# Editing a minibinder against a cyanobacterial protein-tyrosine-phosphatase

The surface covered by this binder, on a protein-tyrosine-phosphatase from Cyanophyceae, consisted mostly of loops. One loop presented an isoleucine among glycines, asparagines and a threonine, another offered proline and phenylalanine rings, and a nearby helix added a histidine and a tyrosine. All structures here were computed rather than measured, as was every verdict on whether an edit strengthened binding, weakened it or left it alone.

Target sequence: MKQVLFLCTGNYYRSRFAENLFNHLAAQKGLDWQADSRGLALERGTNNIGAMSHYAVAALKERGIIILPEERFPKSAMEEDFQKFDLIIAVDESEHRPLMQERFLPWMDNIEYWLIDDIGETSPQQALGELEQKVLKLIEKLINN

Starting binder, 77 residues: SSDDELISKEDFEEFLADPEIREKFEELFPGMDDEQMLENFKESLKQNPKLAELFQKIKQAPDKLEKAKELLEAALQ

In silico complex, binder last:
Amino acid sequence: MKQVLFLCTGNYYRSRFAENLFNHLAAQKGLDWQADSRGLALERGTNNIGAMSHYAVAALKERGIIILPEERFPKSAMEEDFQKFDLIIAVDESEHRPLMQERFLPWMDNIEYWLIDDIGETSPQQALGELEQKVLKLIEKLINN
Amino acid sequence: SSDDELISKEDFEEFLADPEIREKFEELFPGMDDEQMLENFKESLKQNPKLAELFQKIKQAPDKLEKAKELLEAALQ
């Protein structure tokens, strides 16, 4: 089983959506990969209460993916995470490359960065739609490997 | 214990006695009973020291119920 790690800032919203969507699609397609996620700066989510963003929960529910009340809380990225995953993806380069430089400099150029293709700054809901397309393309790439 | 320093059961129950505050907590923690909401709120405070610092100030304020409503409303946006 190969493992992909999704990174965002708070591990509350974007990386949780990517993780759950990836795992759902990978299971559906019989792909021998599993996703996890971490946050680069949990403290920047000063309004994050609870285990996971209700926007991400709702978006996953729309896609038939149910998040249970026992869902885990956000987890910080740690040095060891960069050594144990087969693929590491920060979901927004403009936001996450500076955080990698500040906190995980040795690994800053050893991970993949995604970009939001058609705009610089979008609404959170629109950004999830673009993130979904990136996850779908990743799944196709890994199947064809 | 250190968890009780963040918020006691008694403090939480006092906040939940306000129907608007209860509604906001139940929206943040769907499907949870009061004990589950308390434990999850404590965990949020442990992970977020600035949120914990703000909540400590709210507990000590003369208008703590109104300030708690503002905090929870911001979290729901």

In the starting model, binder residues Leu28, Phe29, Phe41, Ser44, Leu51 and Ala75 gathered around target Ile49, while Asn40, Glu43 and Gln47 of the binder's third helix lay against target Phe73. A script chose the edits, and each step was made on and compared with the working design, meaning the best variant up to that point.

## Step 1: F29K

Binder Phe29, in the loop after helix 2, rested against target Ile49 and Gly50. Replacing it with lysine gave a large predicted loss. The variant could not be placed reliably on the target, probably because a charged, flexible side chain was a poor substitute for an aromatic ring beside isoleucine.

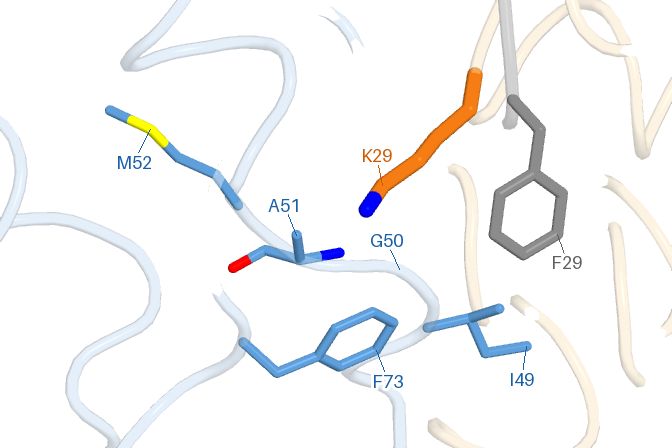
F29K laid onto the earlier pose near target Ile49, Gly50 and Phe73, with the old side chain gray, the new one orange and target residues blue. Dashes in these pictures mark polar contacts in a single prediction; the text goes by what most predictions agree on, which may be fewer bonds.

## Step 2: N48H

Histidine replaced binder Asn48, a loop residue that hydrogen-bonded to the backbone of target Gly45. The edit was computed to be strongly unfavorable. No dependable binding arrangement emerged, and the bulkier ring may have been unable to reproduce the amide's hydrogen-bond geometry.

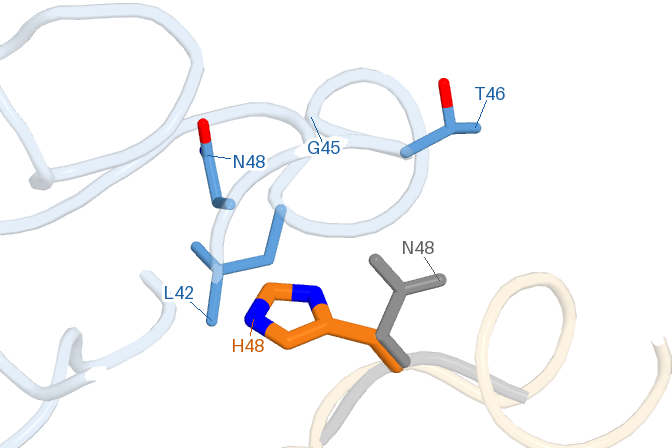
N48H overlaid on the earlier pose, beside target Gly45, Thr46 and Asn48.

## Step 3: I58V

Binder Ile58, in helix 4, had no persistent contact with the target and was shortened by one carbon to valine. The predicted effect was large and positive, and this variant became the working design. Val58 also stayed clear of the target, but binder Leu76 gained a backbone hydrogen bond to target Tyr55. A small shift in helix packing may have repositioned the C-terminal end.

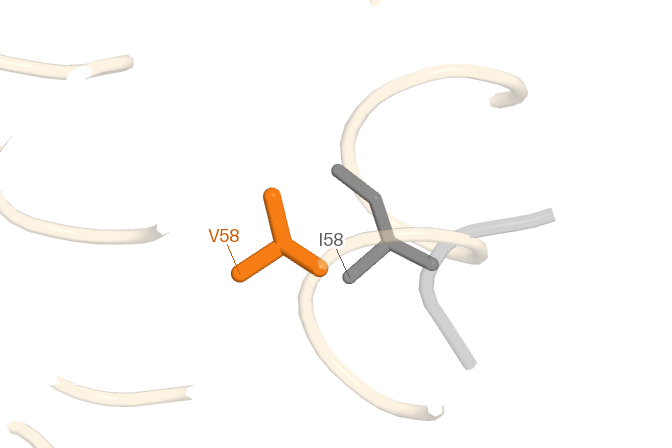
I58V, with no target residue close enough to be drawn.

## Step 4: A74H

In helix 5, binder Ala74 only grazed target Asn47. Histidine here produced a predicted loss, so alanine stayed. His74 both lay against Asn47 and hydrogen-bonded to it, so the contacts did not explain the result. One possibility was that stripping water from these polar groups cost more than the new bond returned.

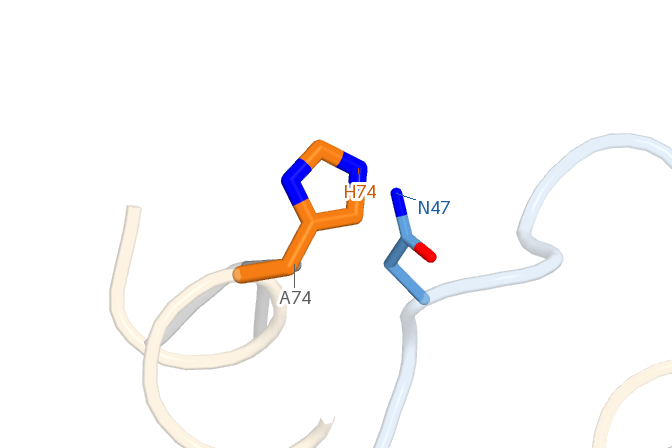
A74H next to target Asn47.

## Step 5: P19S/K57S

Serine replaced both Pro19 in binder helix 2 and Lys57 in helix 4, neither of which was in steady contact with the target. The pair was computed to be unfavorable and was dropped. The serines formed no lasting contacts either, suggesting an effect on the binder's own structure or charge that could not be assigned to either edit.

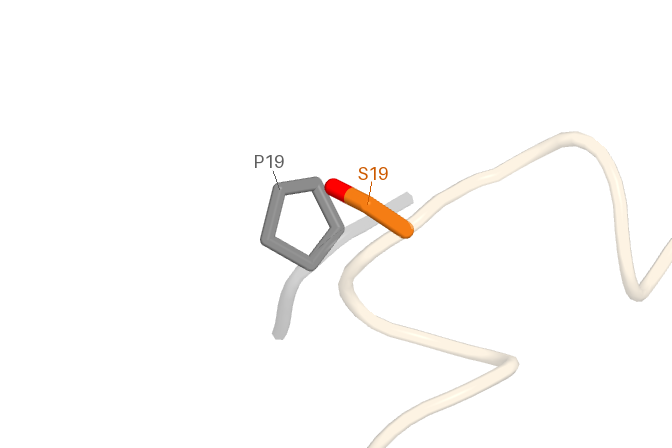
P19S, with no target residue within drawing range.

## Step 6: Q77N

The binder's last residue, Gln77, had a backbone hydrogen bond with target Tyr55. Shortening it to asparagine brought a large predicted loss, and the model no longer settled on a trustworthy complex. A backbone bond need not depend on side-chain length, so the original contact offered no clear explanation.

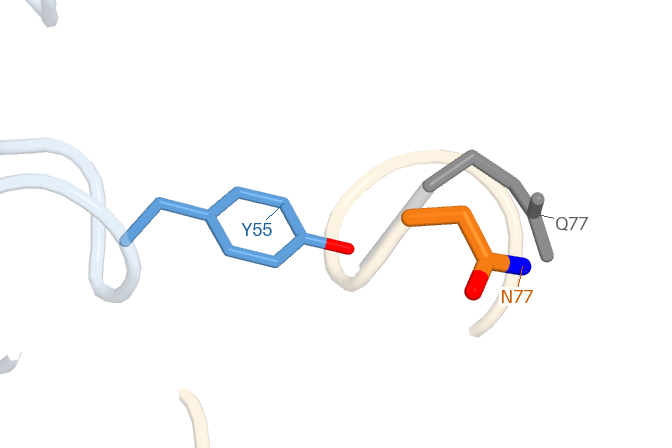
Q77N beside target Tyr55.

## Step 7: E43G/L72F

Binder Glu43 in helix 3 leaned on target Phe73, and binder Leu72 in helix 5 brushed target Ile49. With glycine and phenylalanine in their places, the predicted effect was strongly negative. The binder's position became uncertain. Glycine may have removed a contact and loosened the helix, or phenylalanine may have crowded its neighbors.

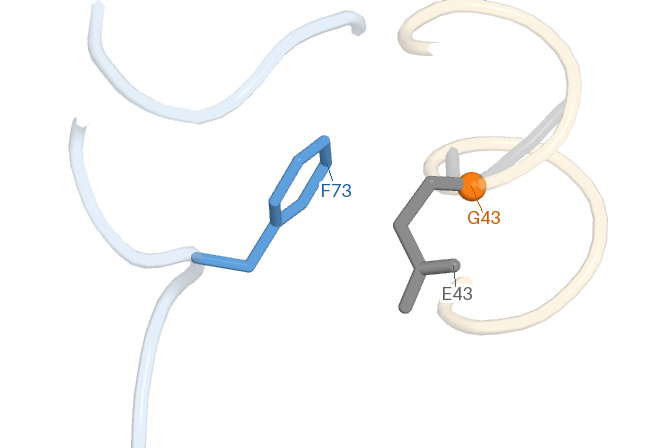
E43G superimposed on the earlier pose, with target Phe73.

## Step 8: Q77R

Arginine was tried in place of binder Gln77, the backbone hydrogen-bond partner of target Tyr55. Predicted binding was essentially unchanged, and the working design kept glutamine. Arg77 made only glancing contact with Tyr55, which suggested that this hydrogen bond was dispensable and that its loss alone would not account for the asparagine result.

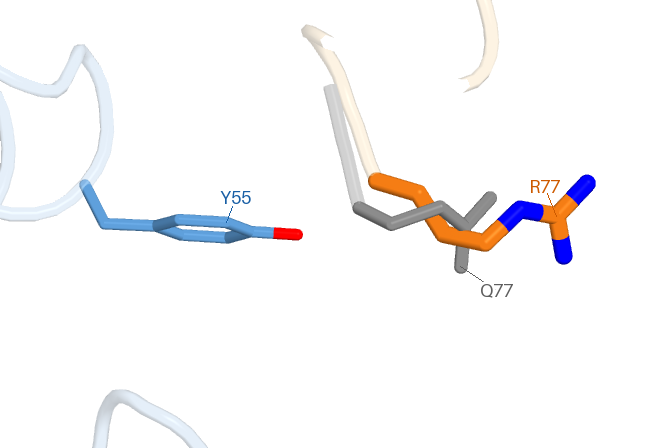
Q77R beside target Tyr55.

## Step 9: A74M/A75L

Neighboring alanines in binder helix 5 were enlarged together: Ala74, at the edge of target Asn47, and Ala75, directly against target Ile49. A large predicted loss followed, with no reliable docking. Leucine may have overfilled the space beside Ile49, although methionine could also have contributed, since a larger residue at 74 had already fared worse.

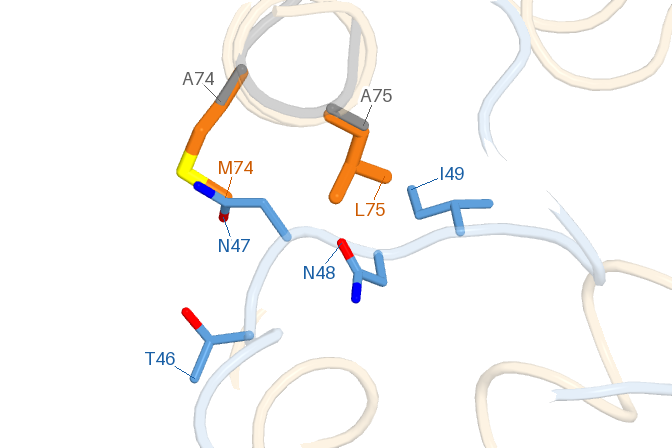
A74M/A75L laid onto the earlier pose, along target Thr46, Asn47, Asn48 and Ile49.

## Step 10: Q36N/N40Y

In helix 3 of the working design, Gln36 sat against target Pro69, while Asn40 lightly touched target Pro69 and Phe73. Changing them to asparagine and tyrosine was computed to be unfavorable.

Tyr40 settled against Phe73, and binder Gln47 gained a hydrogen bond to the backbone of target Pro74. However, Asn36 let go of Pro69, and binder Leu76 lost both its packing with target His54 and its backbone bond to Tyr55. A closer fit on one side seemed to have come at the expense of the other.

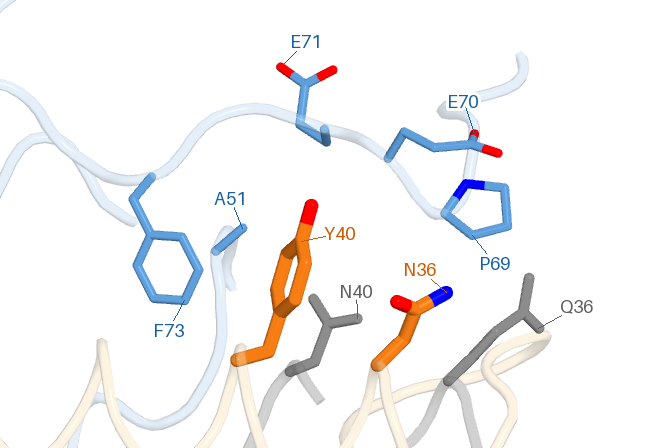
Q36N/N40Y near target Pro69, Glu70 and Phe73.

## Step 11: L51F

Binder Leu51, in helix 4, was part of the cluster around target Ile49. Phenylalanine in its place had a strongly negative predicted effect and left the bound orientation unresolved. Because the side chain remained hydrophobic, the likely problem was the size and shape of the rigid ring.

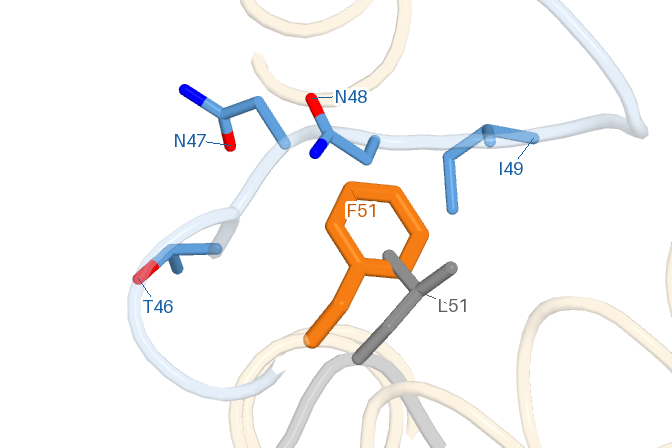
L51F with target Thr46, Asn47, Asn48 and Ile49.

## Step 12: L51K/Q77M

Lysine replaced binder Leu51 next to target Ile49, and methionine replaced binder Gln77 next to target Tyr55. The result was a large predicted loss, without a credible model of the complex. A charge in the hydrophobic cluster was a plausible cause, consistent with position 51 needing both leucine's shape and its nonpolar character. Position 77 had also been sensitive to one substitution, so methionine could not be cleared.

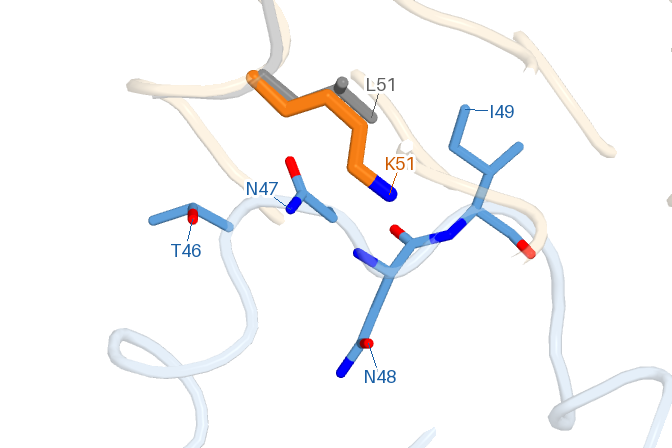
L51K overlaid on the earlier pose, facing target Thr46, Asn47, Asn48 and Ile49.

## Step 13: L54K

Binder Leu54, one helical turn beyond Leu51, made no sustained contact with the target. Lysine here was computed to be favorable and was carried forward. Lys54 hydrogen-bonded to target Asn47, probably because its long side chain could deliver an amino group to a polar part of the loop that leucine could not engage.

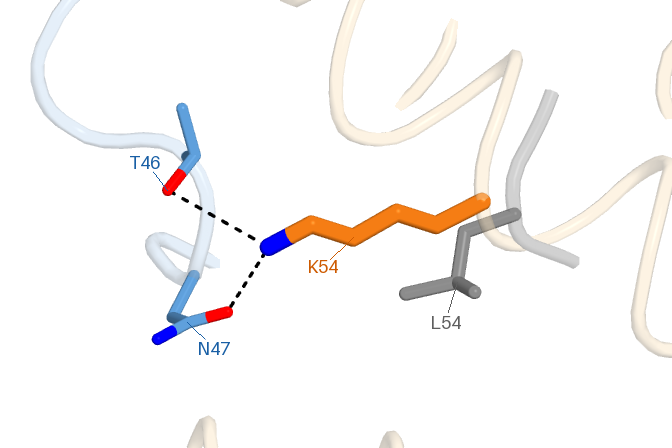
L54K near target Thr46 and Asn47.

## Step 14: L28E/A74V

Binder Leu28 in helix 2 pressed against target Ile49, whereas binder Ala74 just reached target Asn47. Substituting glutamate and valine was computed to be highly unfavorable, and no well-defined complex remained. Burying a carboxylate beside Ile49 was the likeliest cost, though valine's branching and weaker helix preference may have added to it.

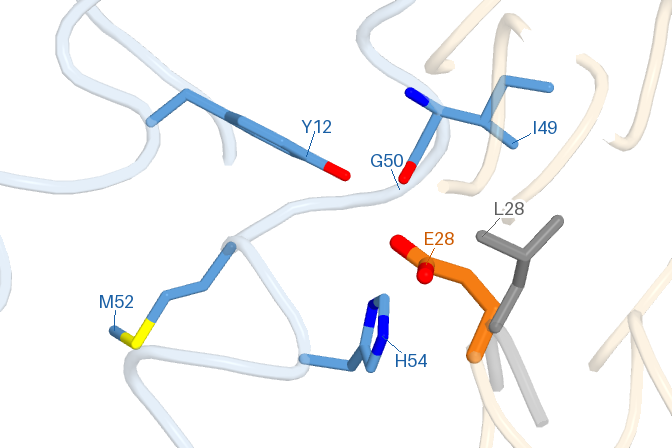
L28E superimposed on the earlier pose, near target Ile49, Gly50, Met52 and His54.

## Step 15: L71V/L72K

Binder Leu71 and Leu72, in helix 5, each had only marginal contact with target Ile49. Turning them into valine and lysine led to a large predicted loss. The binder could not be positioned with confidence. These leucines may have mattered mainly as support for the helices surrounding Ile49, but neither was tested alone.

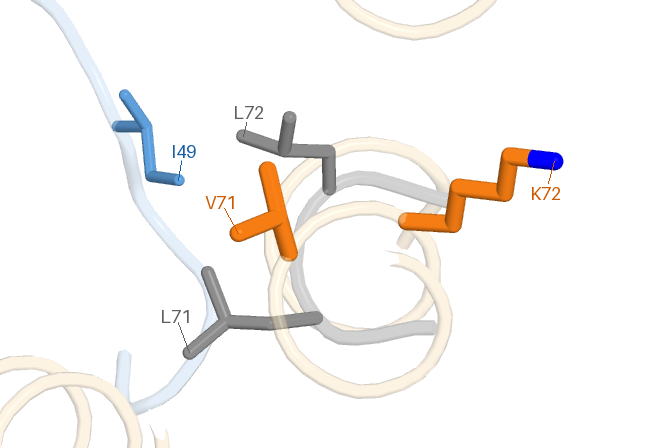
L71V/L72K laid onto the earlier pose, with target Ile49.

## Step 16: E27M/D33T

Binder Glu27 in helix 2 skimmed target His54, and Asp33 in the following binder loop had no regular target partner. The predicted effect of methionine and threonine was positive, so both joined the working design. Met27 still only skimmed His54 and Thr33 gained no partner, leaving the result unexplained by contacts. Removing two negative charges may have helped.

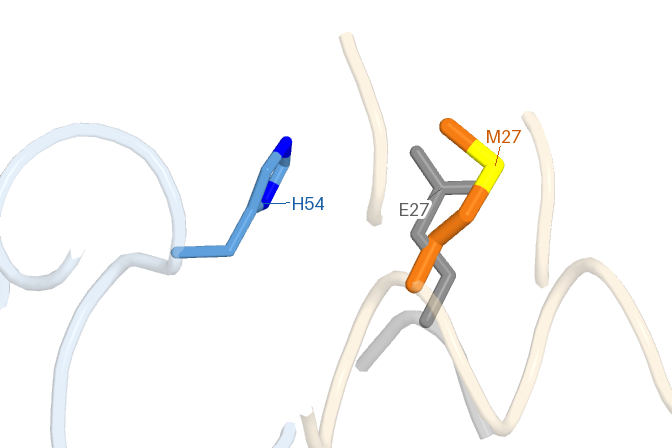
E27M beside target His54.

## Step 17: D11E/E39R

Neither Asp11 in binder helix 1 nor Glu39 in helix 3 consistently touched the target. Changing them to glutamate and arginine gave a predicted gain, and both edits were kept. The new residues also stayed off the interface, but binder Asn48 gained a hydrogen bond to the backbone of target Asn48. An indirect effect through charge or helix stability was plausible, with the share of each edit unknown.

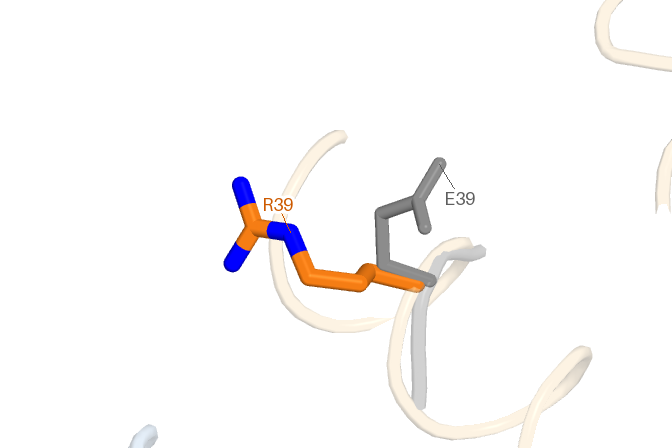
E39R, with no target residue near enough to be shown.

## The resulting design

The best variant overall carried D11E/E27M/D33T/E39R/L54K/I58V. It showed a large predicted gain over the start, and its interface was modelled with confidence.

Final sequence: SSDDELISKEEFEEFLADPEIREKFEMLFPGMTDEQMLRNFKESLKQNPKLAEKFQKVKQAPDKLEKAKELLEAALQ

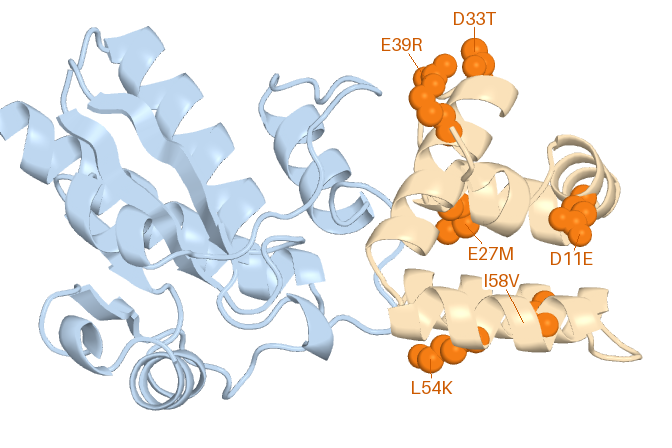
The whole final complex, with the target pale blue, the binder pale orange and side chains that differ from the start as orange spheres.

## What this target wants from a binder

The predictions favored a closely fitted, nonpolar pocket around target Ile49: leucines at binder positions 28 and 51, phenylalanines at 29 and 41, and a small alanine at 75, probably supported by Leu71 and Leu72. Beside that pocket, binder Met32 and Gln36 covered target Pro69, and binder Asn40, Glu43 and Gln47 covered target Phe73.

Around the rim, the favored design used polar side chains with suitable reach. Binder Ser44 bonded to the backbone of target Gly50, binder Asn48 to the backbones of target Gly45 and Asn48, and binder Lys54 to target Thr46 and Asn47. Binder Leu76 added backbone hydrogen bonds with target His54 and Tyr55. Some of these positions, including Phe41, Ser44 and Leu76, were never varied, so their roles rested on the modelled contacts alone.

The predictions argued against charge or extra bulk in the Ile49 pocket, histidine at binder position 48, larger residues at 74 and asparagine at 77, although some of that evidence came from paired edits. Added contacts did not guarantee a predicted gain. The favorable steps all left the pocket residues intact and changed positions at the edge of the interface or outside it.